# Antibody Fv design against an ATP-dependent 26S proteasome regulatory subunit

Target sequence, from Methanosarcinaceae: MTKAGLWMRKRALIDTEPSITDEKAVEILKEFMSSQPPIGEEKASTVKVLSSSLVWKEDNEDKTRLAWWIRFIDSSFERDDSLPASVLIDAHSGEMLLFDYSRN

Starting heavy chain (HC) and light chain (LC), each numbered sequentially: VH: QVQLVQSGAEVKKPGASVKVSCKASGYTFTDYSIHWVRQAPGQGLEWMGWIHNKYGFKNYTQMFQGRVTMTRDTSISTAYMEVSRLRSDDTAVYYCAREGTRKKPTGAFDVWGKGTTVTVSS VL: QSALTQPPSASGSPGQSVTISCTGTSSDVGAYDYVSWYQQHPGKAPKLMIYEVSKRPSGVPDRFSGSKSGNTASLTVSGLQAEDEADYYCSSVTNSLTWVFGGGTKLTVL

Predicted structure:
Amino acid sequence: MTKAGLWMRKRALIDTEPSITDEKAVEILKEFMSSQPPIGEEKASTVKVLSSSLVWKEDNEDKTRLAWWIRFIDSSFERDDSLPASVLIDAHSGEMLLFDYSRN
Amino acid sequence: QVQLVQSGAEVKKPGASVKVSCKASGYTFTDYSIHWVRQAPGQGLEWMGWIHNKYGFKNYTQMFQGRVTMTRDTSISTAYMEVSRLRSDDTAVYYCAREGTRKKPTGAFDVWGKGTTVTVSS
Amino acid sequence: QSALTQPPSASGSPGQSVTISCTGTSSDVGAYDYVSWYQQHPGKAPKLMIYEVSKRPSGVPDRFSGSKSGNTASLTVSGLQAEDEADYYCSSVTNSLTWVFGGGTKLTVL
């Protein structure tokens, strides 16, 4: 399913550093999931992070945002052919820019 | 005490845009999400999309992708919904509604605005 | 995104019970217990009557009850009263973090 519209650019990060850690970004992810139907607190507590990395996301003209790209699963991901879920969290504001969960 | 106050009625021509506001009071704005639901004359309720007030995540129904923008300003507890490239079949009452609590999500819309009538005619 | 299927109308006499169905899919009604019901009188905003399949918000009479079996949720209005005459909508969350409404049922009190 969704691969639409996400433009990822890899850049040298010499002059830009995240304001939040990947650990904080994972906290934001879990808090979002625990408050979000149909996911809920029980499923959110089973999150297993597979990877986290910094990427650039282009959101509109002349504006790119540094974001944490987190790939993860939870207890609903029981088939071995399931693609993991992913989220983009702005590395400065903590805003959730993308949440791709529908492939389960 | 808890209420959502929407901006007033709008009359627009086809091709224009409309932006409806929804100001929340009586509760902590970032503990809830805001949904937008419209109702054309004589028709049922149609879910348009939602915004997570704390984290800013937005999701829209497929038919509004590319035409709708949902935003919020947490400093004034206000959500906004903008529809562009209006057509006559966008004539409807547009409701905002809040959903669930952060700690006990309900998936349901417990408080509704009174609606904003948008009329699109040439 | 598909609408949930409701009968377009239902009716009953005062004091009787009426049940309104709401049929979805295994990706919404069948998957989750986030089914809600709304009452709408003409010219008014909808009012939440039932959430999480069977729960009533404060102020909703206990003659309104909800249930679910498989992909079908039901709203039952017992002890039917004149003020119950309204449009009723069901709603569910989907596995794509979207919501969907039923087409609505006009309840007439005879």

All structures and effects described here came from computational prediction, not from measurement.

## CDR-H2 and the light chain loops

Round 1 changed F to I at HC position 57, where the CDR-H2 phenylalanine lay against target F32, M96, L98 and F99. The mutation was predicted to be strongly deleterious, and the starting Fv remained the working design. No reliable binding arrangement emerged. Isoleucine is also hydrophobic, but it branches next to the backbone and may have fitted this patch poorly.

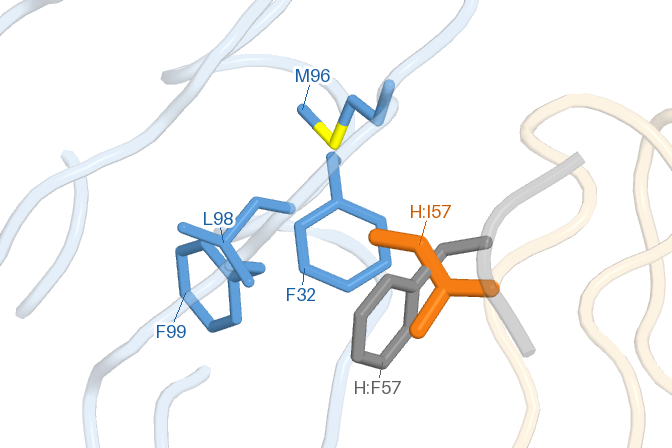
F to I at HC position 57 near target F32, M96, L98 and F99, with the old side chain gray, the new one orange and target residues blue. In every panel, a dashed line is a polar contact in that particular model; some don't hold up in repeat predictions, and the text doesn't count them.

Round 2 introduced T to N at LC position 94, a CDR-L3 residue that only grazed target P38. The modelled interaction got stronger, and the mutation was kept. Asparagine was just as peripheral, but neighboring LC N95 now met target Y101, while LC L97 left target P38. The benefit may have come indirectly, through the shape of the loop.

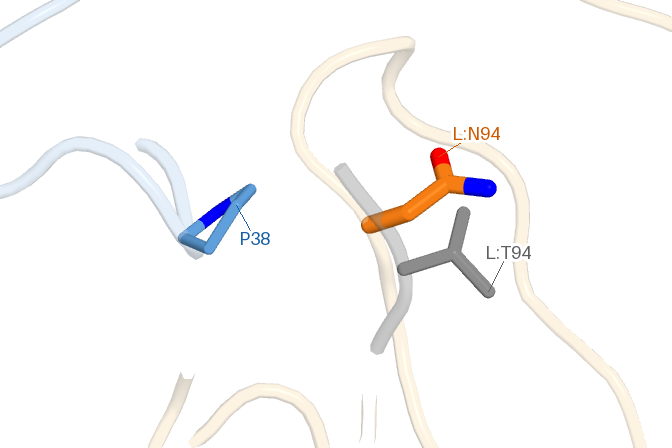
T to N at LC position 94, shown with target P38.

Round 3 combined F to L at HC position 57, on the hydrophobic patch, with A to G at LC position 31, which had no regular target contact. The pair was predicted to stabilize the complex, and both entered the working design. Leucine retained all four of phenylalanine's partners, and glycine made no steady contact. HC Y55 gained packing with target M96, LC L97 with target P38 and LC W99 with target P37, while LC N95 lost target Y101. Leucine, branching farther out than isoleucine, appeared to suit the patch, though the credit could not be divided between the mutations.

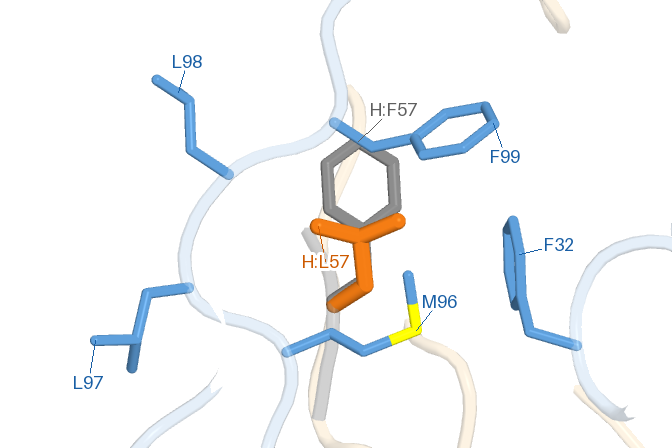
F to L at HC position 57, with target F32, M96, L97, L98 and F99.

In round 4, L to K at HC position 57 was paired with K to R at HC position 103. The leucine covered the same patch, whereas the CDR-H3 lysine had no steady partner. The modelled interaction became much weaker, and both were dropped. HC K57 failed to reach target L98, HC Y55 lost its packing with target M96, and HC R103 merely brushed target E41. Placing a charge among nonpolar side chains was a plausible cost, although it was not tested alone.

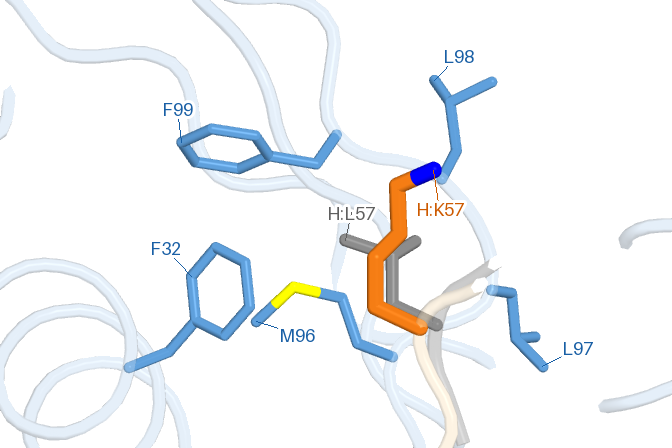
L to K at HC position 57, with target F32, M96, L97, L98 and F99.

Round 5 made G to P at HC position 56, where glycine lightly touched target M96. This was predicted to destabilize the complex severely and was discarded. The proline and HC Y55 both met target E95, and LC L97 reached target Y101. However, HC W50 lost target F32, HC Y55 lost target I28, and the salt bridge from HC K54 to target E31 broke. Proline's constrained backbone probably distorted CDR-H2 and loosened its hold on the target helix.

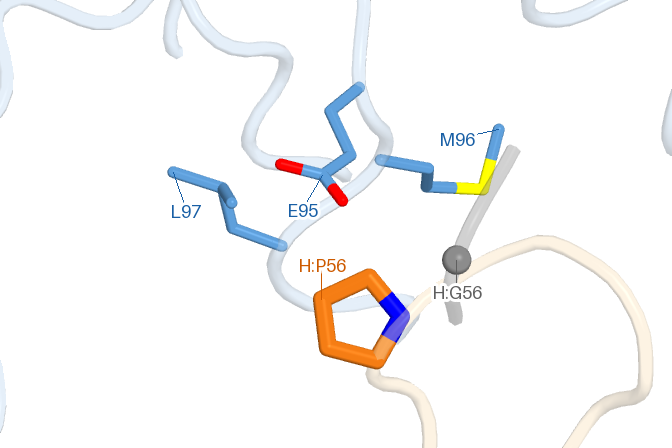
G to P at HC position 56, beside target E95, M96 and L97.

## CDR-H3 and the surrounding contacts

Round 6 joined G to D at HC position 100, which had no steady target contact, with N to I at LC position 94, at the edge of target P38. The combination was predicted to be deleterious and was not retained. Neither new residue engaged the target more closely, though HC T101 gained a backbone hydrogen bond with target S35. The contacts did not explain the decline.

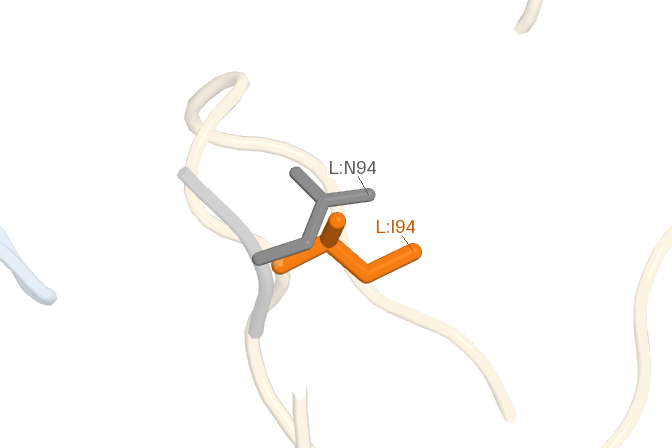
N to I at LC position 94, with no target residue near enough to be drawn.

Round 7 tested E to Y at HC position 99 and T to Q at HC position 101, whose original residues skimmed target P37 and S35, respectively. The predicted effect was neutral, leaving the working design unchanged. Tyrosine settled against target P37, while LC V93 and W99 lost their contacts with it. Glutamine made only glancing contact with target S35, Q36 and P37. Gains and losses may have balanced out.

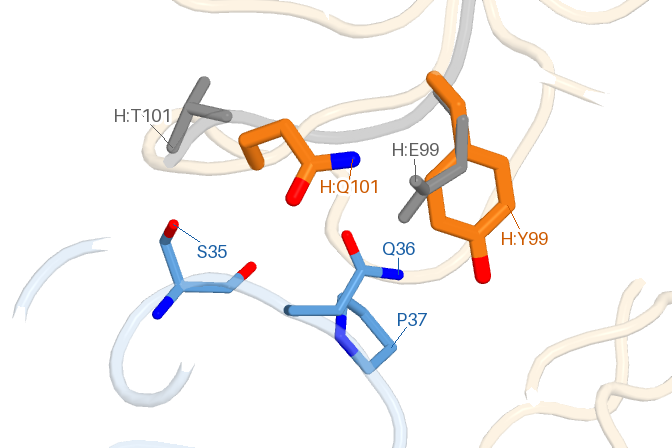
E to Y at HC position 99 and T to Q at HC position 101, with target S35, Q36 and P37.

Round 8 brought together L to F at HC position 57, on the hydrophobic patch, and R to K at HC position 102, where arginine lay loosely along target E31, S34 and S35. The pair was predicted to be highly deleterious and was set aside. Phenylalanine met the same four residues as leucine, but HC Y55 lost its packing with target M96, and the lysine had no lasting contact. Either the bulkier ring or the lysine's disengagement from the helix could have contributed.

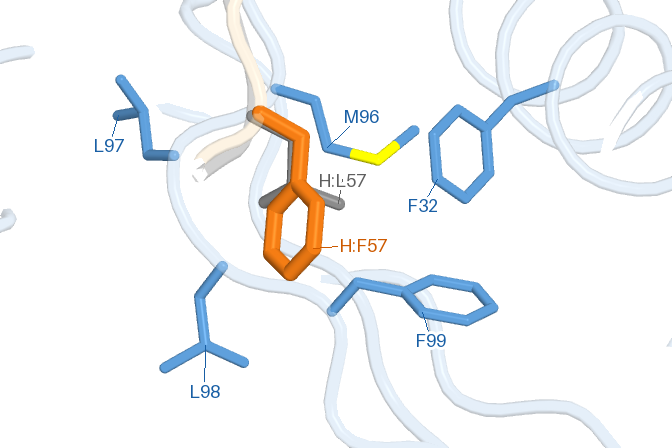
L to F at HC position 57, with target F32, M96, L97, L98 and F99.

Round 9 applied E to Y at HC position 99 alone, replacing the glutamate that skimmed target P37. The mutation was predicted to be beneficial and joined the working design. Tyrosine again took over target P37 from LC V93 and W99. Aromatic rings pair well with proline, and this one probably suited the nonpolar surface better than a carboxylate. The comparison suggested that HC Q101 had cancelled the benefit in round 7.

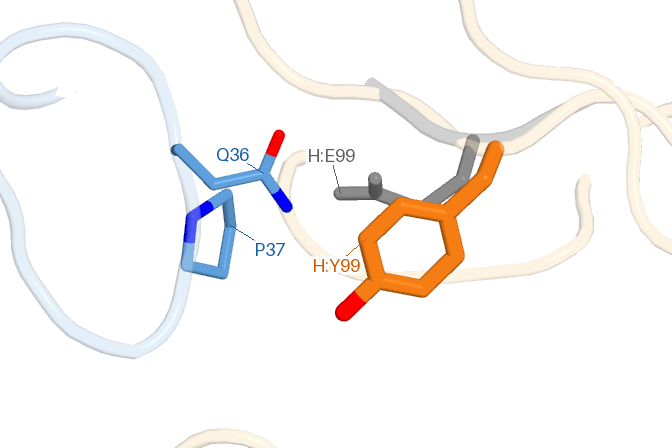
E to Y at HC position 99, next to target Q36 and P37.

Round 10 changed T to R at HC position 106, which had marginal contact with target P37. The modelled interaction stayed about the same, and threonine was retained. Arginine found no steady partner, suggesting that this side chain contributed little.

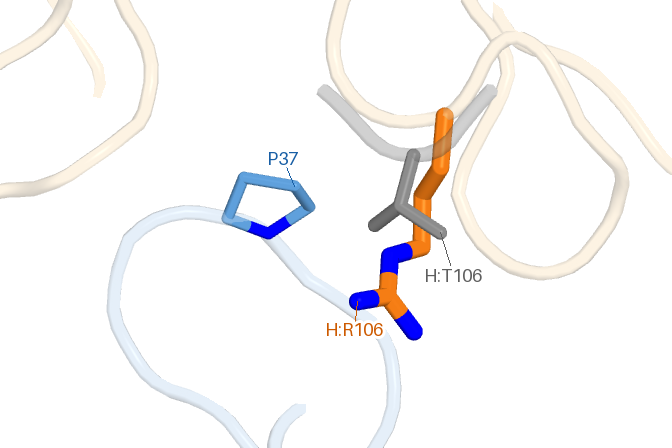
T to R at HC position 106, shown with target P37.

In round 11, the mutation was R to H at HC position 102, where arginine now rested against target S35. It was predicted to be neutral and was not adopted. Histidine only grazed that serine, the HC K54 salt bridge to target E31 disappeared, and HC Y55 stopped packing against E31. These contacts at the helix apparently had some slack.

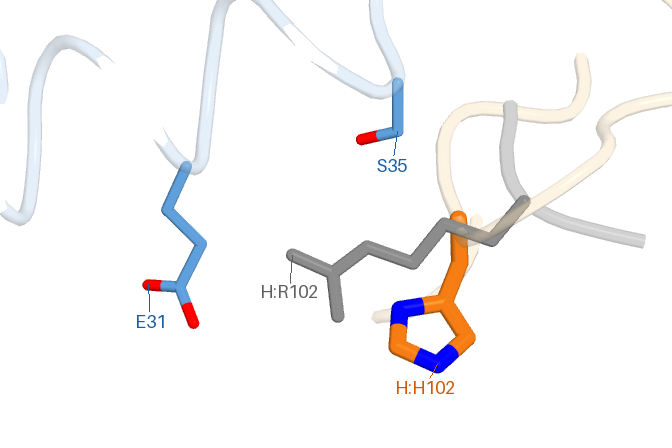
R to H at HC position 102, with target E31 and S35.

## CDR-L1 and the rim of the site

Round 12 made Y to L at LC position 34, whose ring lay against target P37 and P38. Predicted stability was essentially unchanged, so tyrosine stayed. Leucine covered both prolines, suggesting that a nonpolar side chain was sufficient. Elsewhere, target E31 lost its salt bridge with HC K54 and its hydrogen bond with HC Y55, at no evident cost.

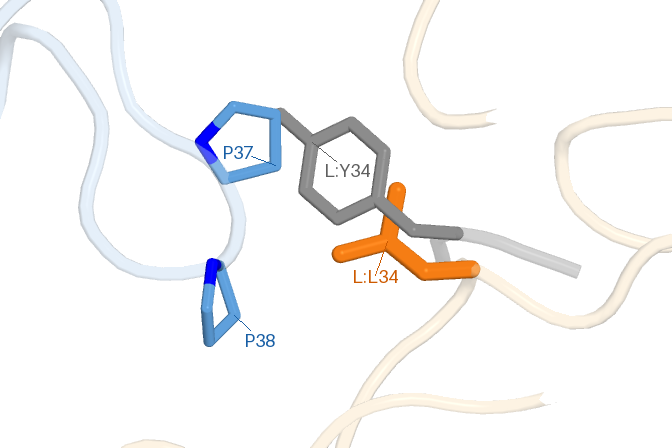
Y to L at LC position 34, against target P37 and P38.

Round 13 tried S to Y at LC position 27, which had no regular contact with the target. The prediction was neutral, and the mutation was left out. Tyrosine also found no partner, probably because it lay outside the site. A hydrogen bond from LC S96 to target S102 was lost.

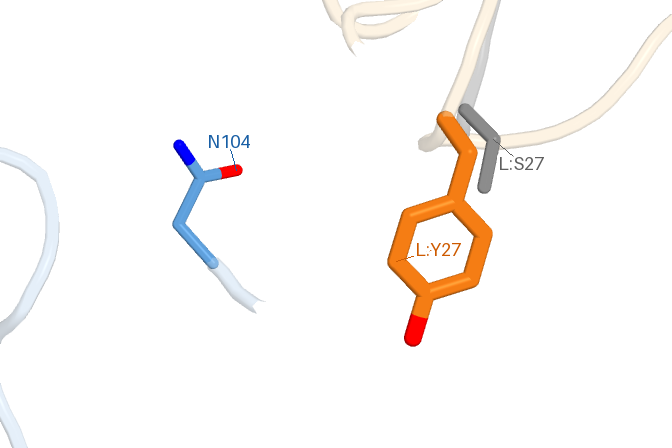
S to Y at LC position 27, shown with target N104.

Round 14 introduced G to N at HC position 56, the glycine bordering target M96. The modelled interaction was about as strong as before, and glycine was kept. Asparagine lay against target E95 and hydrogen bonded to it, with no net benefit. Asparagine can adopt many of glycine's backbone conformations, which may explain why it was tolerated where proline was not.

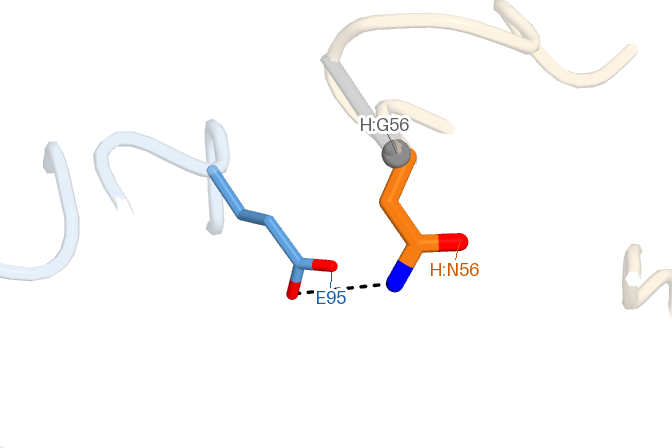
G to N at HC position 56, beside target E95.

## Contacts around target F32 and Q36

Round 15 paired S to A at HC position 33, a CDR-H1 residue just touching target Q36, with Y to L at LC position 34, over the two prolines. The pair was predicted to destabilize the complex and was rejected. Leucine still covered the prolines, but alanine made no steady contact. HC W50 lost target Q36, HC H52 lost target F32, and LC S96 lost its bond to target S102. Because the leucine alone had been neutral, the alanine was the likelier cause; the serine hydroxyl may have helped position the nearby aromatic residues.

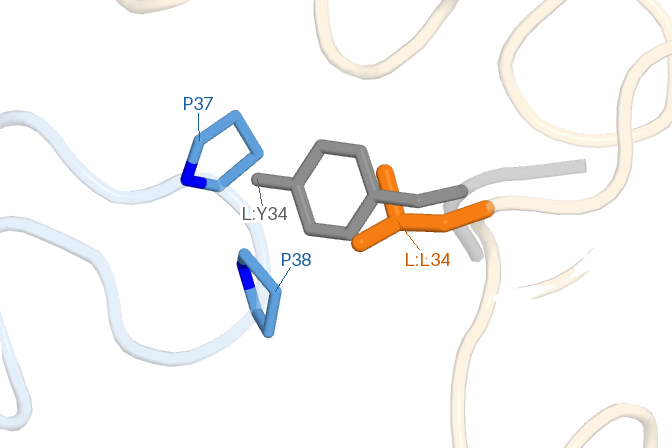
Y to L at LC position 34, with target P37 and P38.

Round 16 combined S to T at LC position 96 with L to Y at LC position 97. The serine hydrogen bonded to target S102, and the leucine contacted target F32, Q36 and F99. The modelled interaction weakened sharply, and neither was carried forward. Threonine lost the hydrogen bond, while tyrosine kept target Q36 and F99 but exchanged F32 for P38 and I39. Since that bond had been dispensable in round 13, poor fit of the larger ring was plausible, though not isolated.

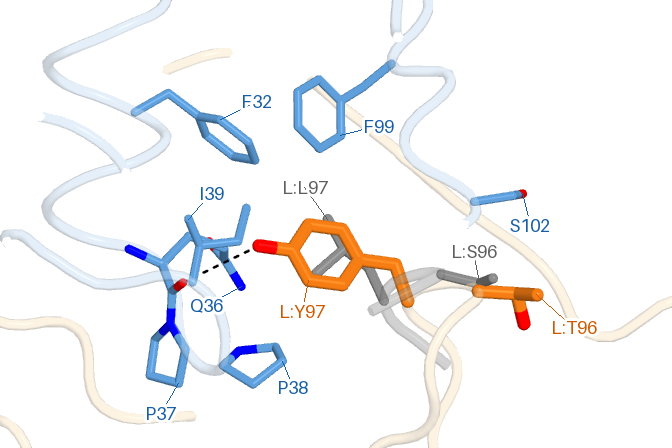
S to T at LC position 96 and L to Y at LC position 97, with target F32, Q36, P37, P38, I39, F99 and S102.

Round 17 changed Y to L at HC position 55 and Y to K at HC position 99. The first tyrosine contacted target I28, E31, F32 and M96, hydrogen bonding to E31 and, backbone to backbone, to M96; the second covered target P37. The mutations were predicted to be deleterious and were not kept. Leucine preserved everything except the E31 contacts, while lysine only brushed target Q36 and P37. The HC K54 salt bridge, the LC S96 hydrogen bond and the contact of LC L97 with target F32 also vanished. Losing either ring could have mattered.

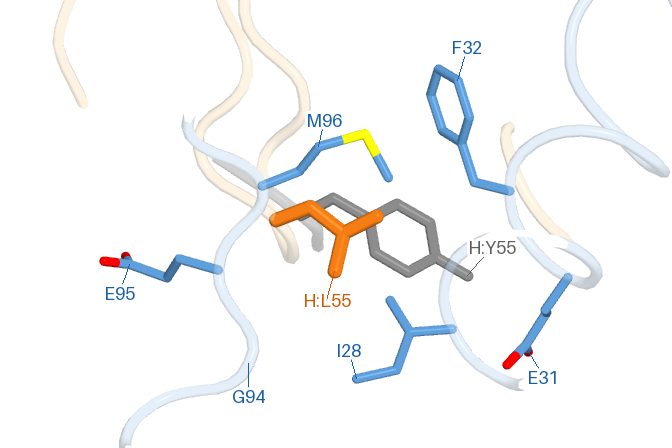
Y to L at HC position 55, with target I28, E31, F32, G94, E95 and M96.

## The resulting interface

The best design was the one from round 9, with a confidently modelled interface and a predicted interaction much stronger than at the start. It carried F to L at HC position 57, E to Y at HC position 99, A to G at LC position 31 and T to N at LC position 94.

Final sequence: VH: QVQLVQSGAEVKKPGASVKVSCKASGYTFTDYSIHWVRQAPGQGLEWMGWIHNKYGLKNYTQMFQGRVTMTRDTSISTAYMEVSRLRSDDTAVYYCARYGTRKKPTGAFDVWGKGTTVTVSS VL: QSALTQPPSASGSPGQSVTISCTGTSSDVGGYDYVSWYQQHPGKAPKLMIYEVSKRPSGVPDRFSGSKSGNTASLTVSGLQAEDEADYYCSSVNNSLTWVFGGGTKLTVL

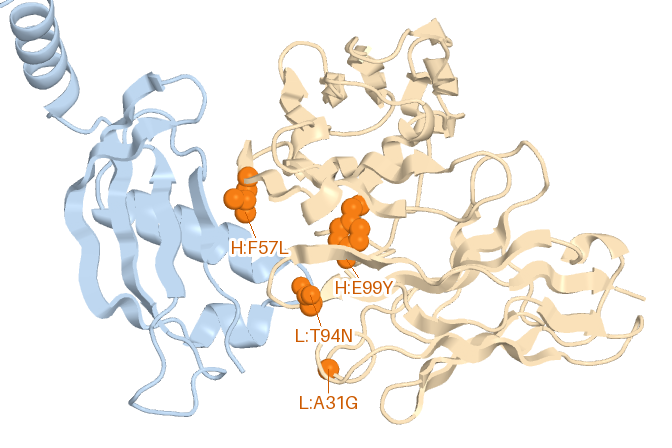
The whole final complex, with the target pale blue, the binder pale orange and side chains that differ from the start as orange spheres.

The predictions favored close-fitting nonpolar coverage of two target surfaces. The patch around target F32, M96, L98 and F99 was best served by leucine at HC 57, supported by aromatic HC W50, H52 and Y55 and by LC L97. Target P37 and P38 favored tyrosine over glutamate at HC 99, and accepted tyrosine or leucine at LC 34.

Polar contacts bordered these surfaces: HC K54 and Y55 with target E31, HC R72 with target E95, and LC S96 with target S102. Those to E31 and S102 could be lost without a clear predicted penalty. The predictions also favored asparagine over threonine at LC 94, glycine or asparagine at HC 56, and probably serine at HC 33.

They argued most clearly against isoleucine at HC 57 and proline at HC 56. With less certainty, because these came in paired mutations, they disfavored lysine on either nonpolar surface and a bulky ring at LC 97.